# Nanobody variants against a CheW-like domain

The target is a CheW-like domain-containing protein from Ammoniphilus.

Target sequence: MEQTQSVELDQELLKIVTFQVNDEEYGTNISLVNSIEKIMEITRVPNVSEYIVGVMNLRGNVIPIVDLRKRFGLPAKEFDDETRIIVLQLKEIEVGIVVDSCSSVVDINKGDIEPPPTVSGDVDTSFILGAVKIDRRLIILLDMEETIKNV

Starting nanobody, numbered sequentially along the chain: QVQLQESGGGLVAAGGSLRLSCAASGNISGIVAMGWYRQAPGKERELVASILTILFTAYADSVKGRFTISRDNAKNTVYLAMASLKPEDTAVYYCAATRIELDSSGNIVRDPYIYWGQGTQVTVSS

Co-folded model of the target and the binder:
């Protein structure tokens, strides 16, 4: 007796938070996201990685803030009222990433993930899980742990 | 007041390895970054490596690929693993800690302080 698994096809959904950087849309697993914050005062820390904006006090926790544009080798952008900090839980620490805006929370089918298109800047394949097309939007899926690693 | 105690320096042949460590004590609340600097005779003190929290590292170009910084927050200790040592790595190595001061309301003071250890000599012979 053959199992019917091939008929049901394993439809594994992934819930992602989407955001904009340099007019491209990216996504990360919502399970990593603790919160999405508006820009708050960020204190510069001297002599650390160039990709670090500084640190921010979020409800009693001092967390490092990463400039995702710099991480990707993109031109700087001044913060505005659409700028967001996505606060991620990466193992034992919280890390904030600055993005141009946050777009949505969507469900994607893991089976619909395709090889990534060409993207701007220094985003290499080690940071990218793939790409998915939803509602005529192209979303580039990031491995945030790899993206933040060695920032 | 933060006190920094370095250890692990010494004399080593070129191509050898050393591991420096630095323990922080005193008023350690608010230390967000630790690092290693070095100063050779007649030269300015220069950054060797830094680590923000336990994850975000930066290295001088001259040591990339040879040196590794790491931090154990539970012990308030930073380490510098030094491999493939060269005579030009000879210097006094200083531990540094950058502390953010919070006021009584929990607000970050905008002027972080950098505290320094007394230094440990590293000498690499040819």
């Amino acid at each position: 007796m053959e199992q019917t698994q091939s008929v049901e096809l394993d439809q594994e959904l992934l819930k992602i938070v989407t955001f904009q950087v340099n007019d491209e849309e990216y996504g990360t697993n919502i399970s990593l996201v603790n919160s999405i914050e508006k820009i708050m005062e960020i204190t510069r820390v001297p002599n650390v990685s160039e990709y670090i904006v500084g640190v921010m006090n979020l409800r009693g926790n001092v967390i490092p803030i990463v400039d995702l544009r710099k991480r990707f080798g993109l031109p700087a952008k001044e913060f505005d009222d659409e700028t967001r900090i996505i606060v991620l839980q990466l193992k034992e620490i919280e890390v904030g990433i600055v993005v141009d805006s946050c777009s949505s929370v969507v469900d994607i089918n893991k089976g619909d993930i395709e090889p990534p298109p060409t993207v701007s800047g220094d985003v290499d394949t080690s940071f990218i899980l793939g790409a998915v097309k939803i509602d005529r939007r192209l979303i580039i899926l990031l491995d945030m742990e790899e993206t933040i690693k060695n920032v | 007041q933060v006190q920094l105690q370095e250890s692990g320096g010494g004399l080593v042949a070129a191509g050898g390895s050393l591991r420096l460590s630095c323990a922080a004590s005193g008023n350690i609340s608010g230390i967000v970054a630790m690092g290693w600097y070095r100063q050779a005779p007649g030269k300015e003190r220069e950054l060797v490596a830094s680590i923000l929290t336990i994850l975000f590292t930066a290295y001088a170009d001259s040591v990339k690929g040879r040196f590794t910084i790491s931090r154990d927050n539970a012990k308030n200790t930073v380490y510098l693993a030094m491999a493939s040592l060269k005579p030009e790595d000879t210097a006094v190595y200083y531990c540094a800690a950058t502390r953010i001061e919070l006021d009584s309301s929990g607000n970050i003071v905008r002027d972080p302080y950098i505290y320094w250890g007394q230094g440990t000599q590293v000498t690499v012979s040819s």

All structures and binding effects described here are computed rather than measured.

## CDR2 and neighboring CDR3 contacts

Consider I54E/A58L/L102F. Relative to the starting sequence, the predicted affinity is raised. In CDR3, binder F102 rests against target N57 and V62, where leucine had no stable partner. In CDR2, L58 packs against target V48 and S49, which alanine only grazed, while E54 gives up packing on target E92 and brushes I93. The two larger hydrophobic side chains plausibly bury more surface, although no swap is tested alone. This variant becomes the parent sequence.

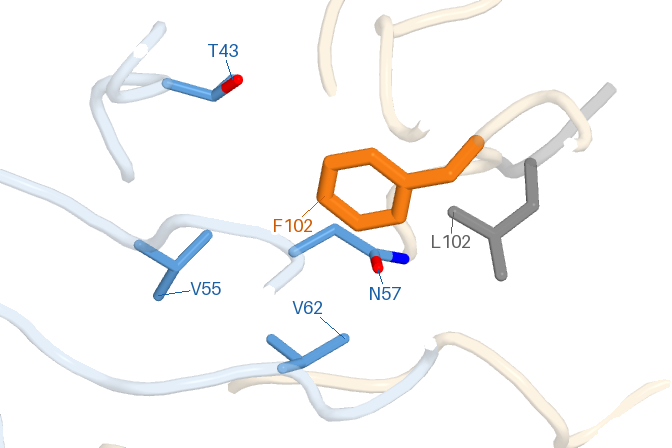
L102F near target T43, V55, N57 and V62, with the old side chain gray, the new one orange and target residues blue. Each close-up shows one of several predicted models, with close polar atoms joined by dashes; the discussion ignores those that don't recur across predictions.

The binder with L52M/F56L is predicted to bind more avidly than the parent sequence. Binder M52 keeps target I52 and P64 and exchanges V45 for V48. Binder L56 also keeps those first two partners but loses the ring's contacts with V66, V95, I148 and V151. Nearby, binder T53 shifts from target P64 to I93. A flexible methionine beside a smaller residue may let CDR2 settle better into this hydrophobic patch. Both swaps are carried forward.

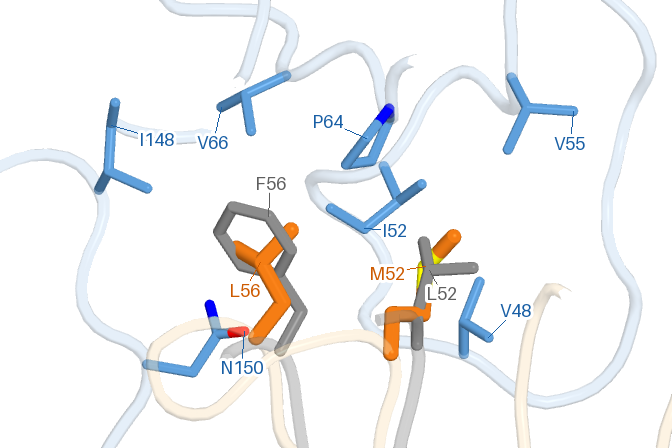
F56L and L52M with target V48, I52, P64, V66 and I148.

For T53S/L55I/T57S, the predicted effect on binding is unfavorable. Binder S53 still touches target I93, and S57 retains a backbone hydrogen bond to N150. The main change is at binder position 55, where leucine spans target L90, I93, E145 and K149 and bonds to N150 backbone to backbone. Isoleucine meets only I93 and I148, suggesting that branching near the backbone suits this site poorly. The parent sequence is kept.

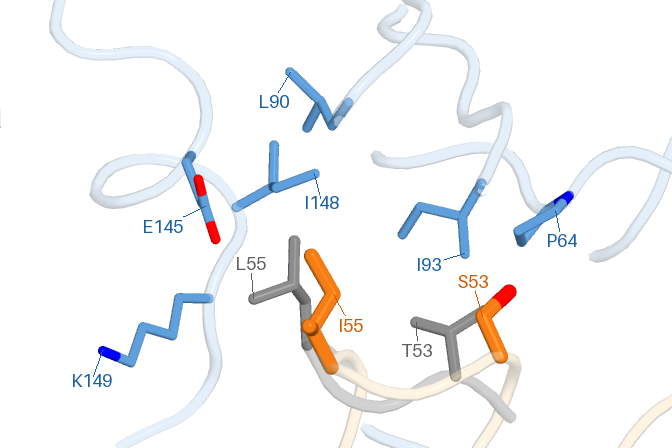
L55I and T53S with target L90, I93, E145, I148 and K149.

With I100P/G106S in CDR3, predicted binding worsens. Binder P100 still packs against target T43, and position 106 trades a faint contact with target N57 for one with E41. Binder F102, however, loses target V62. Introducing proline and removing glycine both restrict the backbone, which may hold the ring less favorably. Neither swap is retained.

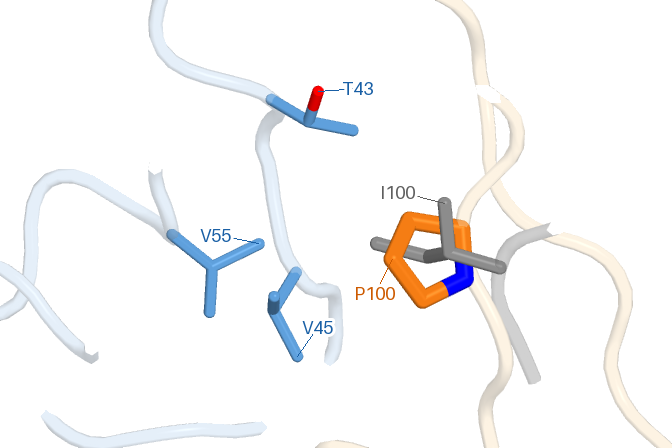
I100P beside target T43, V45 and V55.

The T53G/L58G/F102I variant is expected to bind far less tightly than the parent sequence. All three binder positions are left with glancing contacts: G53 with target I93, G58 with S49 and I102 with V62. The hydrogen bond from binder S50 also moves from the backbone of target N47 to that of S49. Lost packing at three sites is a likely cause, and two glycines may loosen CDR2. The variant is dropped.

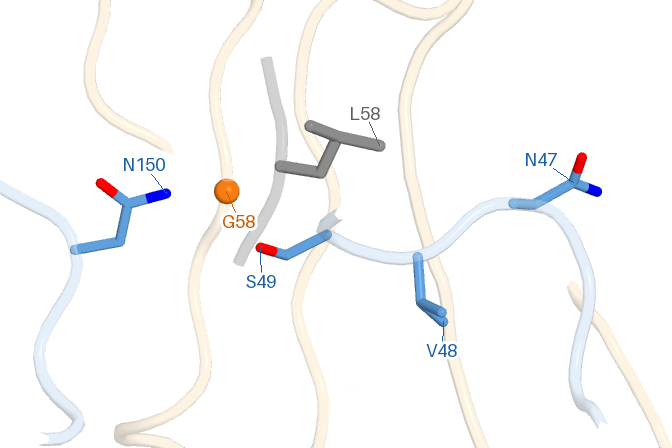
L58G beside target N47, V48, S49 and N150.

## The surface around target V48 and P64

V32Y/A33L/M52I leaves the nanobody a much weaker binder in the model. In CDR1, Y32 exchanges target V45 for V62, and L33 packs against V48. Binder I52 keeps only V48, losing target I52 and P64. Farther away, binder Y37, T98 and I100 lose packing against target N47, P46 and T43, respectively. The bulkier CDR1 may displace its neighbors while isoleucine falls short of methionine's reach. The parent sequence stands.

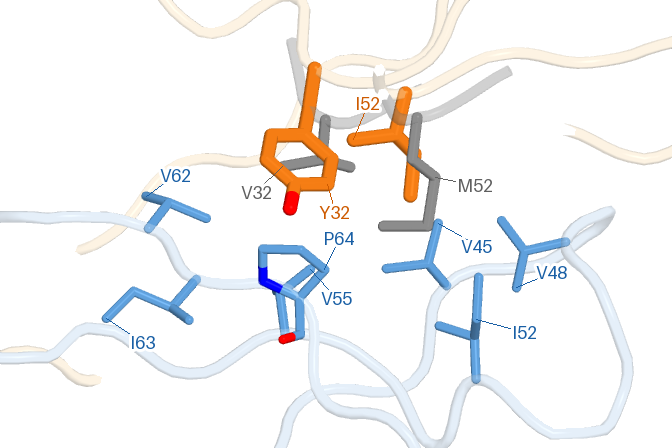
V32Y and M52I with target V45, V48, I52, V55, V62 and P64.

Consider M52L/T57I, which lowers the predicted affinity relative to the parent sequence. Binder I57 preserves the backbone hydrogen bond to target N150. Restoring leucine at binder position 52 keeps target V48 and I52 but loses P64. This is consistent with a preference for the longer, unbranched methionine, though T57I may also contribute. Neither swap is adopted.

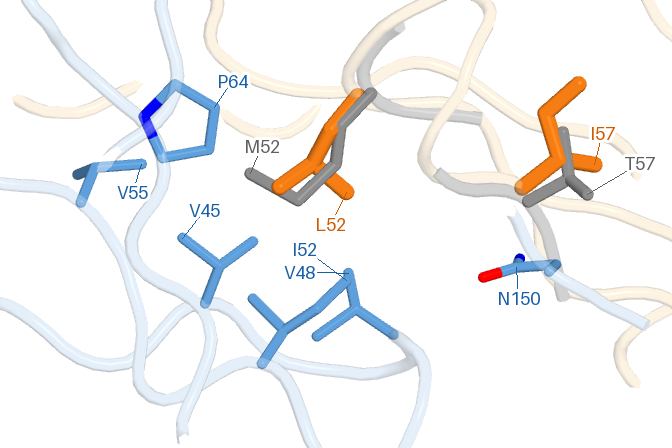
M52L and T57I with target V48, I52, P64 and N150.

The binder with G30N/T53N/R99Q is expected to bind more avidly than the parent sequence. Binder N30 gains only a light touch on target V62, N53 packs against I93 as threonine did, and position 99 has no stable target contact before or after. The contacts do not explain the gain, which could reflect loop conformation or the removal of a positive charge. All three swaps enter the parent sequence.

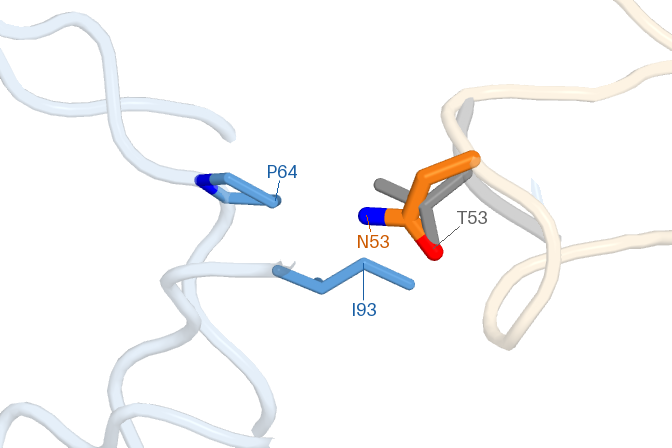
T53N beside target P64 and I93.

For M52V/L55I/L58H, the predicted effect is strongly unfavorable. Binder V52 retains methionine's partners, but I55 holds only target I93, losing L90, E145 and K149. Binder H58 keeps target S49 and loses V48. Isoleucine again covers less than leucine at position 55, and polar histidine is probably a poorer match for a valine side chain. The variant is set aside.

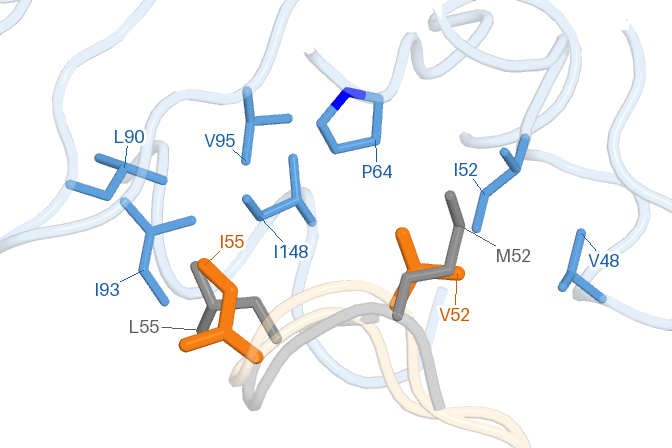
L55I and M52V with target V48, I52, P64, L90 and I93.

## Target I93 and the adjacent helix

With A33S/N53D/I108L, predicted binding worsens sharply. The swapped binder residues keep their partners: S33 grazes target V45 and V48, D53 packs against I93, and L108 against T43. Elsewhere, binder P112 loses target T43 and I100 gains V55. These small shifts hardly account for the outcome. One possibility is that aspartate is costly against hydrophobic I93, with acidic target E94 nearby. The parent sequence is unchanged.

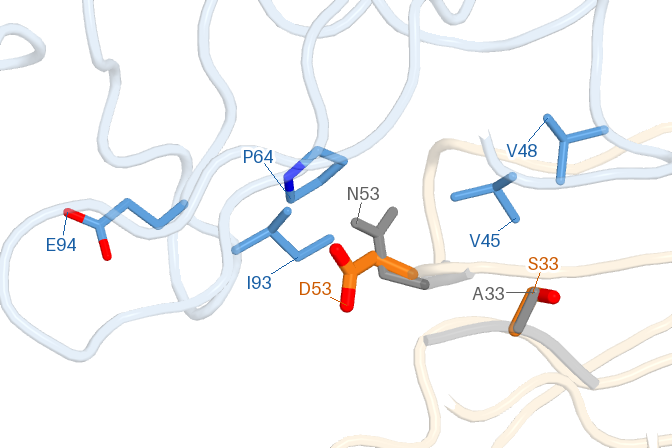
N53D and A33S with target V45, V48, I93 and E94.

The N53L/L55V variant is predicted to bind far less tightly than the parent sequence. Binder L53 adds target P64 to its I93 contact, but binder M52 loses P64. Binder V55 merely skims target I93 and N150, giving up L90 and the helix residues E145 and K149. Valine appears too short to bridge this site, and the variant is discarded.

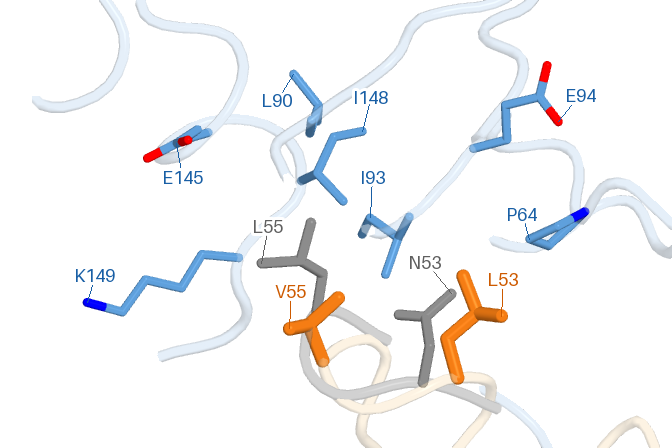
L55V and N53L with target P64, L90, I93, E145 and K149.

N30L/L55M/F102T leaves the nanobody a weaker predicted binder. Binder L30 brushes target V62 as asparagine did. M55 preserves all of leucine's packing partners and makes a backbone hydrogen bond with target N150, whereas T102 loses target N57 and V62 altogether. The missing aromatic ring is the likeliest cause, although a cost from methionine cannot be excluded. None of these swaps is kept.

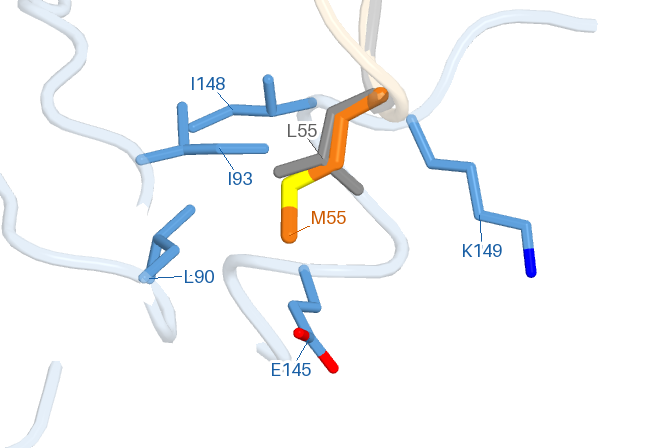
L55M among target L90, I93, E145, I148 and K149.

Consider N53S/L55V. Relative to the parent sequence, the predicted affinity is greatly lowered. Binder S53 stays against target I93, but binder V55 loses all of leucine's packing. Hydrogen bonds from V55 and binder K64 to the backbones of target N150 and V151, respectively, apparently do not compensate. Valine has now accompanied a large loss with two different residues at position 53, which points toward the shortened side chain at 55. The parent sequence is retained.

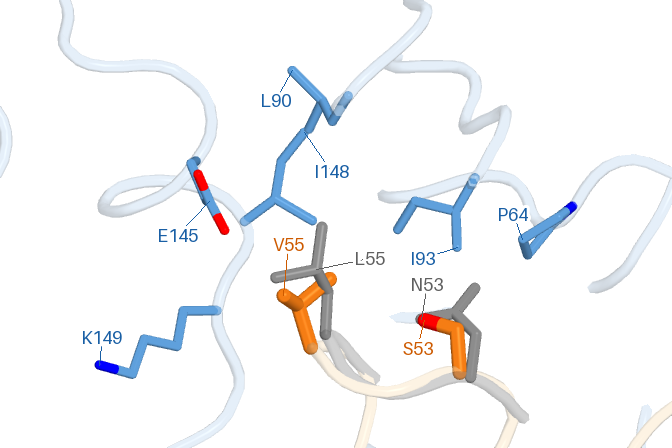
L55V and N53S with target P64, L90, I93, E145 and K149.

## The target P46 loop and the P64 patch

The binder with E54N/T98E/N107D is expected to bind much less avidly than the parent sequence. Binder N54 has a fainter contact with target I93 than glutamate had, D107 loses a light contact with E41, and E98 remains against P46. CDR3 contacts also rearrange: I100 and P112 leave target T43 for V62 and P46, respectively, and I114 loses P46. A charge against proline and another near acidic E41 may unsettle the loop. The variant is not carried forward.

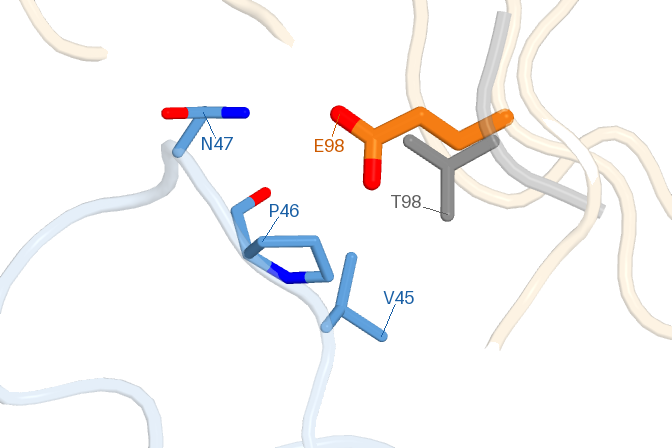
T98E beside target V45, P46 and N47.

For L56E/G106Y, the predicted effect is strongly unfavorable. No reliable bound arrangement emerges, so the new contacts are unknown. In the parent sequence, binder L56 lies against target I52 and P64, where burying a carboxylate would probably be costly. Tyrosine also adds bulk where binder G106 skims target N57. Either swap could be responsible, and neither is kept.

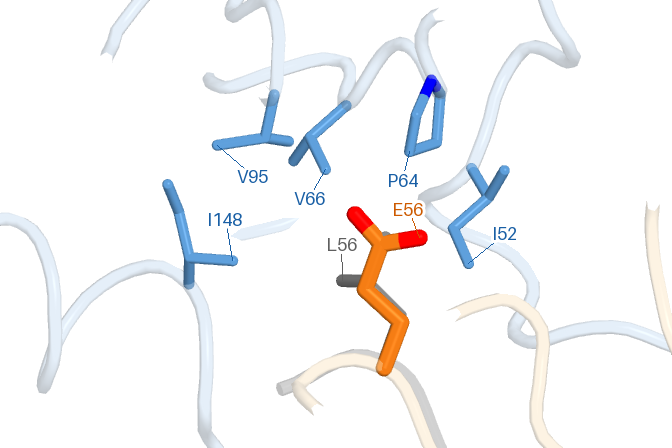
L56E, laid onto the parent sequence's pose, with target I52, P64, V66, V95 and I148.

## The complete interface

The best design carries G30N/L52M/T53N/I54E/F56L/A58L/R99Q/L102F. It is predicted to bind far better than the starting nanobody, with a confidently modelled interface.

Final sequence: QVQLQESGGGLVAAGGSLRLSCAASGNISNIVAMGWYRQAPGKERELVASIMNELLTLYADSVKGRFTISRDNAKNTVYLAMASLKPEDTAVYYCAATQIEFDSSGNIVRDPYIYWGQGTQVTVSS

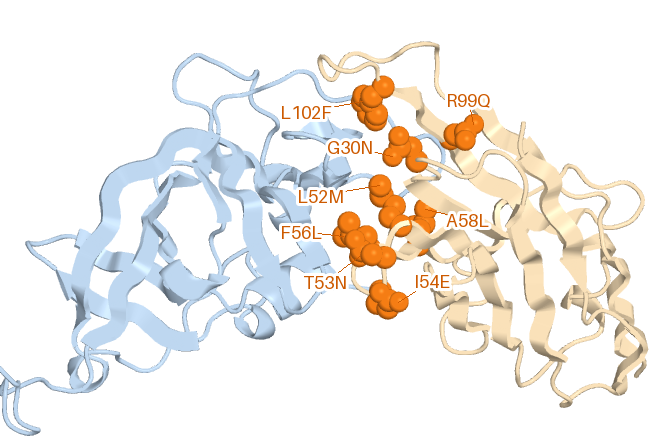
The final complex, with the target pale blue, the binder pale orange and side chains that differ from the start shown as orange spheres.

The predictions favor a largely hydrophobic CDR2 surface, although every swap was assessed in combination. Binder M52 and L56 cover target I52 and P64, while L58 covers V48 and S49. Binder position 55 appears to need leucine's reach from target L90 and I93 to the helix; methionine reproduces those contacts, but valine and isoleucine do not. Neutral N53 and the neighboring E54 accompany the best result beside target I93.

In CDR3, the predictions favor aromatic F102 against target N57 and V62, with I100, I108 and P112 around T43, and T98 and I114 against P46. Binder V32 packs against target V45 and V55, and binder Y37 and S50 hydrogen-bond to target N47.

The changes to avoid in the binder, on these predictions, are β-branched residues at 52 and 55, smaller side chains at 102, glycine or histidine at 58, and added bulk at 32 and 33. Variants with acidic residues at 53, 56 or 98, or with G106 replaced, also fare worse in the model.